Scientist: The target is an ABM domain-containing protein: MLLVCGFTVPDAETAEFTAQANRSIELLTAQQGCQRALLGHSADEPTQWVLTVEFASVVAYRRAMSPFDVREHVIPFLSRGEAAAYEVVADATDGHVQQHTSVIATDAATVRPSDASGPATPRP

The starting nanobody, numbered sequentially along its chain, is: QLQLVESGGGLVQAGGSLRLSCTASGSLYLMGWFRQGPGKEREFVAYIFLEDGSTYYADSVKGRFTISRDNAKNTLYLQMNSLKSEDTAVYYCAATRPDGPAVFVWGKGTRVTVSS

Structure prediction before any mutation:
């Protein structure tokens, strides 16, 4: 799972923003199954920032949002931006790509065409 | 589809009170109030976790604002007392779903103006 949060931060608020971001990164990366967090500052637009957080699984991502310290400090921080969560479908290290079976695509493929012979049973 | 409908905004004198309401549909992880003042970033005000009813407040509103919910009506309230001019903002109801606990869905907002 990849959590991505984009922020627009006025220059005057940068010190306060980075302090809150660093605290949030510390709390999240302490959670079981949180693998890595990166805070990026845009090379092109000085007010644009991005946080990326990698979790081992969907379960790890959802569990990481429950501790009181995360509720108190991280959730309000993420609310300052626009967050989206992604299932990781591929990763690569040293030129070696590892594919991952998508849970979302597996669920979407629950309907299977049946062309054996005879009429199909109506679905509810 | 998660839908949020806010009400209760208006003009009030400093020291006065307002109560904001938000009705939501669907299964939720948290509900809360956020605000955006003129020329400022959107900021956290208060929220409640629906699982255990725990509440969290921004330091700027502690002791003055109270968040609550009515489960029978599926309605979130923000009671705002001792209002100050710095409380002037558009107030947004927001919620997350259990399957996306960090991904917010936002209401349209309700304007609160505190005159001195």
């Amino acid at each position: 799972m990849l959590l991505v949060c984009g922020f627009t931060v006025p220059d005057a608020e940068t010190a306060e923003f980075t302090a809150q971001a660093n605290r949030s990164i510390e709390l999240l990366t302490a959670q079981q199954g949180c693998q890595r967090a990166l805070l990026g500052h845009s090379a092109d637009e000085p007010t644009q920032w991005v946080l990326t957080v990698e979790f081992a699984s969907v379960v790890a991502y959802r569990r990481a949002m429950s501790p009181f310290d995360v509720r108190e400090h991280v959730i309000p921080f993420l609310s300052r931006g626009e967050a989206a969560a992604y299932e990781v479908v591929a990763d690569a290290t040293d030129g070696h790509v590892q594919q991952h079976t998508s849970v979302i695509a597996t669920d979407a493929a629950t309907v299977r065409p049946s062309d054996a012979s005879g009429p199909a049973t109506p679905r509810p | 589809q998660l839908q949020l409908v806010e009400s209760g905004g208006g003009l009030v004198q400093a020291g006065g009170s307002l109560r904001l309401s938000c009705t939501a549909s669907g299964s939720l992880y948290l509900m809360g109030w956020f605000r955006q003042g003129p020329g400022k970033e959107r900021e956290f005000v208060a929220y409640i976790f629906l699982e255990d009813g725990s509440t969290y407040y921004a330091d700027s509103v502690k002791g003055r604002f109270t968040i609550s919910r009515d489960n029978a009506k599926n309605t979130l309230y923000l009671q705002m007392n001792s209002l100050k001019s710095e409380d002037t903002a558009v107030y947004y109801c927001a919620a997350t779903r259990p399957d996306g606990p960090a991904v917010f869905v936002w209401g349209k907002g309700t304007r609160v103006t505190v005159s001195s």

Colleague: All structures and binding outcomes here come from computed models of the complex, not from measurements.

Scientist: Binder Glu51 forms a salt bridge with target Arg71. What does p.Glu51Ser do to complex formation?

Colleague: It is predicted to leave it about the same. Serine only grazes Arg71, so this bridge seems dispensable. The starting design remains our reference, the best so far.

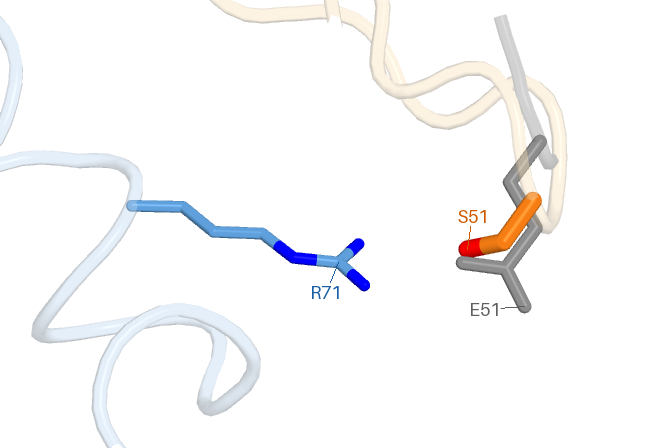
The p.Glu51Ser replacement beside target Arg71, with the old side chain gray, the new one orange and the target blue. Only one of the repeated predictions is pictured each time, with dashes for its possible hydrogen bonds; the description keeps to bonds found in a majority of the models.

Scientist: Binder Tyr56 lies against target Arg71 and Glu72. Is p.Tyr56Glu favourable or unfavourable for binding?

Colleague: Strongly unfavourable in the prediction, with no reliable pose. Glutamate probably sacrifices ring packing while bringing negative charge near Glu72.

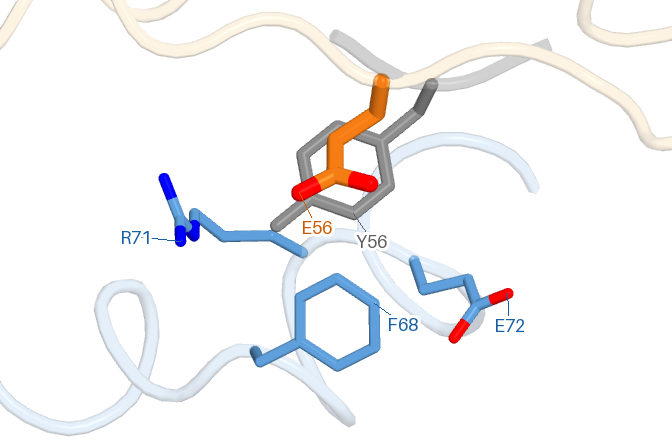
The p.Tyr56Glu replacement near target Phe68, Arg71 and Glu72.

Scientist: Binder Pro101 touches target Tyr61, Arg62 and Met65. Would ordering p.Pro101Met give me a better binder?

Colleague: No, an equivalent one is predicted. Methionine covers the same residues, and small shifts elsewhere may cancel out: binder Gly100 gains a backbone hydrogen bond, while binder Ala102 loses some packing.

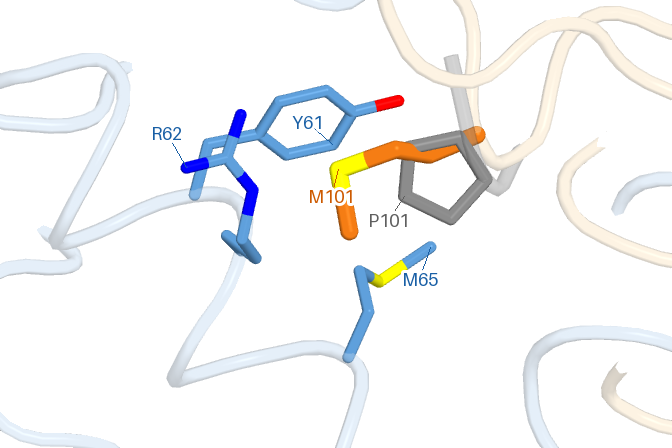
The p.Pro101Met replacement near target Tyr61, Arg62 and Met65.

Scientist: Binder Tyr47 hydrogen-bonds to the target's Arg71 backbone and rests on its Ile75 and Pro76. After p.Tyr47Trp, how well does it bind?

Colleague: About as well as before, the model suggests. Tryptophan loses the hydrogen bond but packs against all three residues, which may compensate.

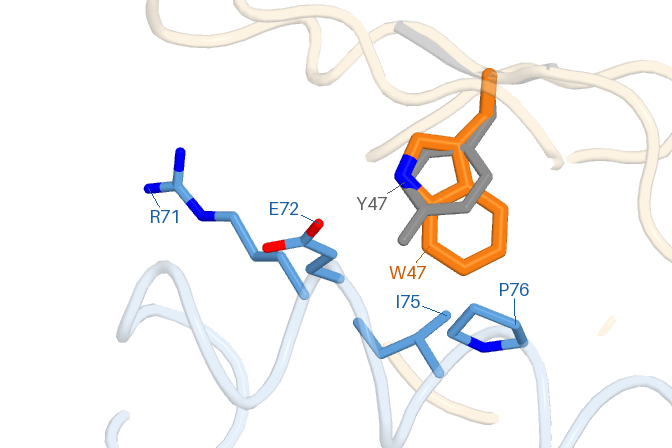
The p.Tyr47Trp replacement near target Arg71, Glu72, Ile75 and Pro76.

Scientist: If p.Tyr47Val removed that same tyrosine, would the complex be more or less stable?

Colleague: More stable, by prediction, and this variant becomes the reference. Valine makes no lasting contact with the target, so the contacts don't explain the gain.

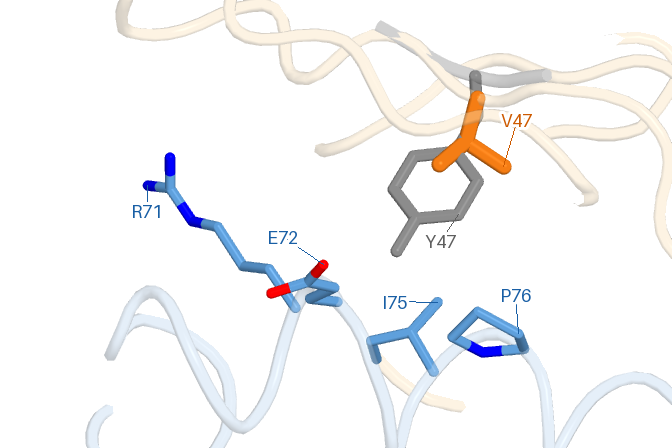
The p.Tyr47Val replacement near target Arg71, Glu72, Ile75 and Pro76.

Scientist: Binder Leu30 grazes target Ile75, and binder Gly100 grazes target Tyr61. Binder Ala102 touches target Leu3, Tyr61 and Met65, with a backbone hydrogen bond to Tyr61. Predict the outcome of p.Leu30Ile, p.Gly100Arg and p.Ala102Val together.

Colleague: Complex formation is predicted to be disfavoured. Ile30 settles against Ile75, Arg100 hardly reaches Tyr61, and Val102 adds target Leu78 but loses the hydrogen bond. Binder Tyr29 also stops packing against Met65. No single replacement can be blamed.

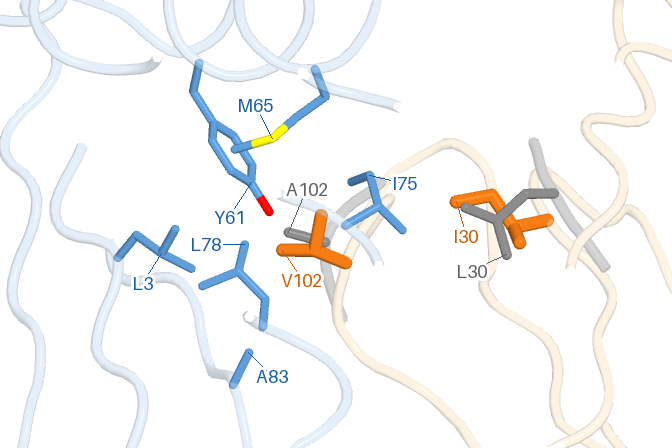
The p.Ala102Val and p.Leu30Ile replacements near target Leu3, Tyr61, Met65, Ile75 and Leu78.

Scientist: Binder Phe49 rests on target Arg71 and Ile75, and binder Glu51 and Tyr56 also engage that arginine. Is combining p.Phe49Asp, p.Glu51Gln and p.Tyr56Arg favourable or unfavourable?

Colleague: Strongly unfavourable in the model, which cannot place the binder confidently. Losing both aromatic rings is a plausible cause, though this variant doesn't separate the effects.

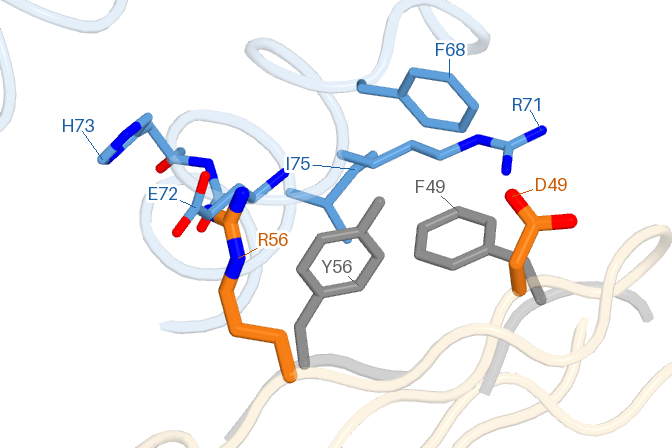
The p.Tyr56Arg and p.Phe49Asp replacements, overlaid on the reference pose near target Phe68, Arg71, Glu72 and Ile75.

Scientist: Back to binder Tyr56, against target Arg71 and Glu72. Would p.Tyr56Asp give me a better binder?

Colleague: No, a far worse one is predicted, without a dependable pose. Like glutamate, aspartate is acidic and probably cannot substitute for the ring's broad surface.

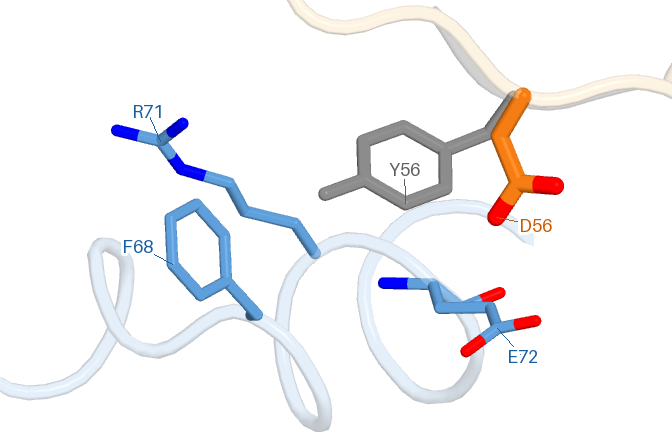
The p.Tyr56Asp replacement, overlaid on the reference pose near target Phe68, Arg71 and Glu72.

Scientist: How well does it bind after p.Phe49Asp alone removes the ring against target Arg71 and Ile75?

Colleague: It is expected to bind far less well, and no convincing pose emerges. A possible charge pair with Arg71 apparently cannot make up for the lost nonpolar packing.

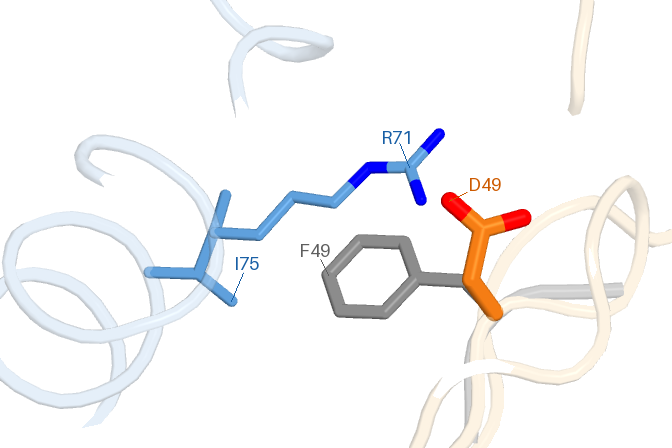
The p.Phe49Asp replacement, overlaid on the reference pose near target Arg71 and Ile75.

Scientist: Binder Asp99 has a backbone hydrogen bond to target Arg62. With p.Asp99Ile, would the complex be more or less stable?

Colleague: Much less stable, as modelled. Isoleucine touches target Ile104, and binder Pro98 takes over the bond to Arg62. However, binder Tyr29 and Ala102 lose packing against target Met65 and Leu3, respectively, suggesting that aspartate helps position the binding loop.

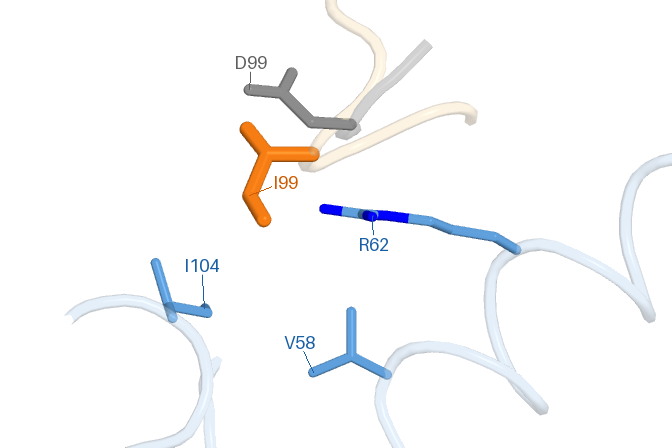
The p.Asp99Ile replacement near target Val58, Arg62 and Ile104.

Scientist: Binder Asp52 forms a salt bridge with target Arg71. Predict the outcome of p.Asp52Phe.

Colleague: Complex formation is predicted to be strongly disfavoured, leaving the pose uncertain. This bridge may matter more than binder Glu51's, or the bulky ring may not fit.

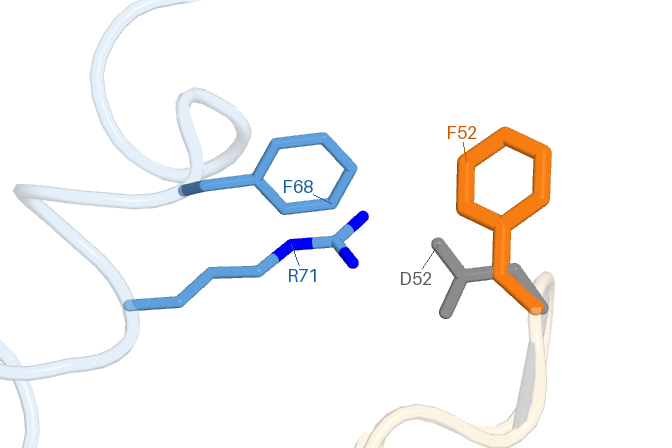
The p.Asp52Phe replacement, overlaid on the reference pose near target Phe68 and Arg71.

Scientist: Binder Gly100 only brushes target Tyr61. Is p.Gly100Asn favourable or unfavourable?

Colleague: Strongly favourable in the prediction. Asparagine hydrogen-bonds to Tyr61, probably anchoring the loop, and may also limit glycine's flexibility. It joins Val47 in the new reference.

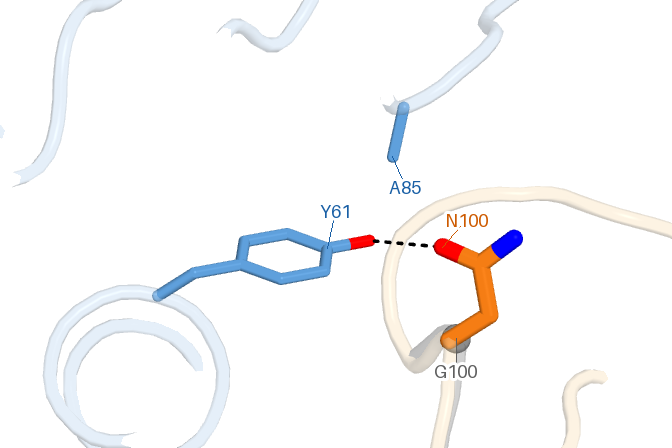
The p.Gly100Asn replacement near target Tyr61 and Ala85.

Scientist: Binder Tyr29 touches target Met65 and hydrogen-bonds to its backbone. Binder Tyr56 still meets target Arg71 and Glu72, and binder Pro101 meets target Tyr61, Arg62 and Met65. Would combining p.Tyr29Leu, p.Tyr56Trp and p.Pro101Glu give me a better binder?

Colleague: No, a far worse one is expected, with no trustworthy pose. Several packing sites change together, so their separate effects are unknown.

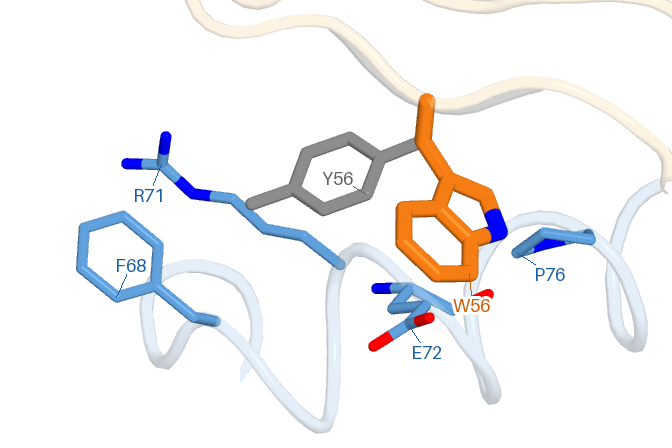
The p.Tyr56Trp replacement, overlaid on the reference pose near target Phe68, Arg71, Glu72 and Pro76.

Scientist: How well does it bind after p.Pro101Asn alone changes the proline on that Tyr61, Arg62 and Met65 patch of the target?

Colleague: Less well, by prediction. Asparagine hydrogen-bonds to the Arg62 backbone and still touches Arg62 and Met65, but loses Tyr61. Since methionine is tolerated here, nonpolar coverage seems worth more than an added hydrogen bond.

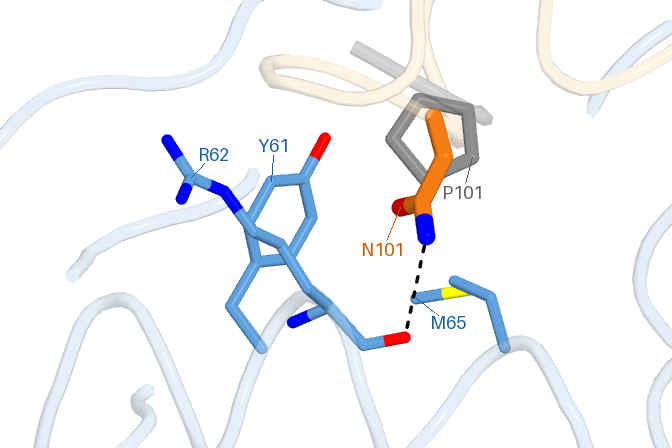
The p.Pro101Asn replacement near target Tyr61, Arg62 and Met65.

Scientist: Binder Asp52 pairs with target Arg71, binder Ala102 touches target Leu3, Tyr61 and Met65, and binder Val103 covers target Ala83 and Ala84. With p.Asp52Glu, p.Ala102Ile and p.Val103Gly, would the complex be more or less stable?

Colleague: Much less stable in the model. Glu52 keeps the bridge and Ile102 adds Ala83, but Gly103 loses both alanines. Binder Tyr29 also loses its Met65 packing, and binder Arg42 its hydrogen bond to the target's Ser79 backbone. Removing valine may contribute, but its effect isn't isolated.

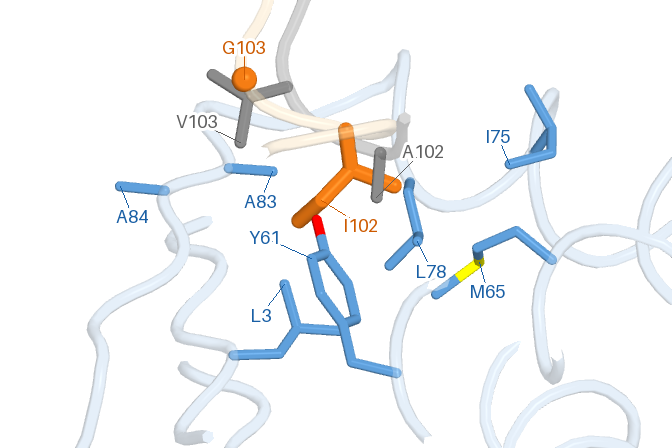
The p.Ala102Ile and p.Val103Gly replacements near target Leu3, Tyr61, Met65, Ala83 and Ala84.

Scientist: Binder Tyr29 packs and hydrogen-bonds at target Met65, while binder Met31 and Val47 lack consistent target contacts. Predict the outcome of p.Tyr29Phe, p.Met31Ile and p.Val47Tyr together.

Colleague: Complex formation is predicted to be favoured, making this the reference. Phe29 keeps the packing without the hydrogen bond, and Ile31 makes no steady contact. Tyr47 regains its bond to the target's Arg71 backbone and touches Arg71 and Ile75. Binder Phe49 gains target Ser66, binder Tyr56 gains target Phe68 and a hydrogen bond to Arg71, and binder Glu51 loses its bridge. Valine outranks tyrosine at 47 in the earlier comparison, so either context matters or the other replacements outweigh a cost.

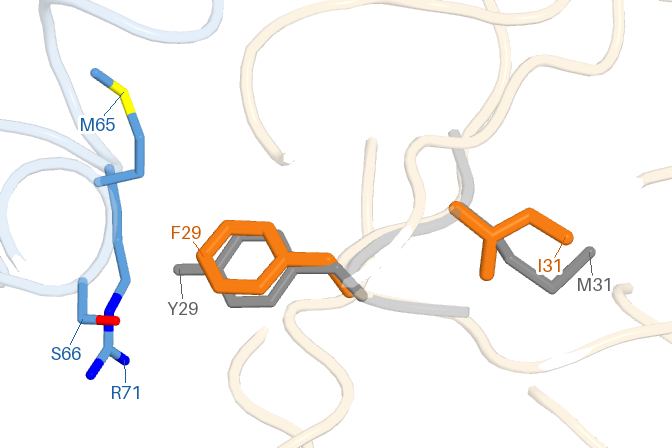
The p.Tyr29Phe and p.Met31Ile replacements near target Met65, Ser66 and Arg71.

Scientist: Which variant is best overall?

Colleague: That one, with a confidently modelled interface and far better predicted binding than the start. It carries p.Tyr29Phe, p.Met31Ile and p.Gly100Asn, with position 47 back to tyrosine: QLQLVESGGGLVQAGGSLRLSCTASGSLFLIGWFRQGPGKEREFVAYIFLEDGSTYYADSVKGRFTISRDNAKNTLYLQMNSLKSEDTAVYYCAATRPDNPAVFVWGKGTRVTVSS

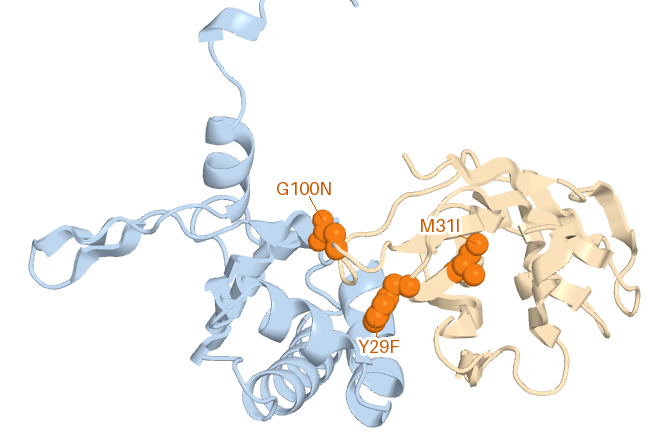
The final complex, with the target pale blue, the binder pale orange and side chains differing from the start as orange spheres.

Scientist: What does this target want from a binder?

Colleague: Around the target's helical Arg71, the predictions favour aromatic binder residues, Phe49 and Tyr56, and an acid at 52. Binder positions 47 and 51 are more tolerant.

At target Tyr61, Arg62 and Met65, they favour a binder with Asp99, a hydrogen-bonding Asn100 and a nonpolar residue at 101. The best design also keeps a ring at 29, a small Ala102 and a nonpolar Val103, though these only change in combinations. Its Arg42 salt bridge to target Glu82 is untested.

The predictions argue against acids at binder positions 49 and 56, bulky hydrophobic replacements for Asp52 or Asp99, and trading packing at 101 for a polar contact.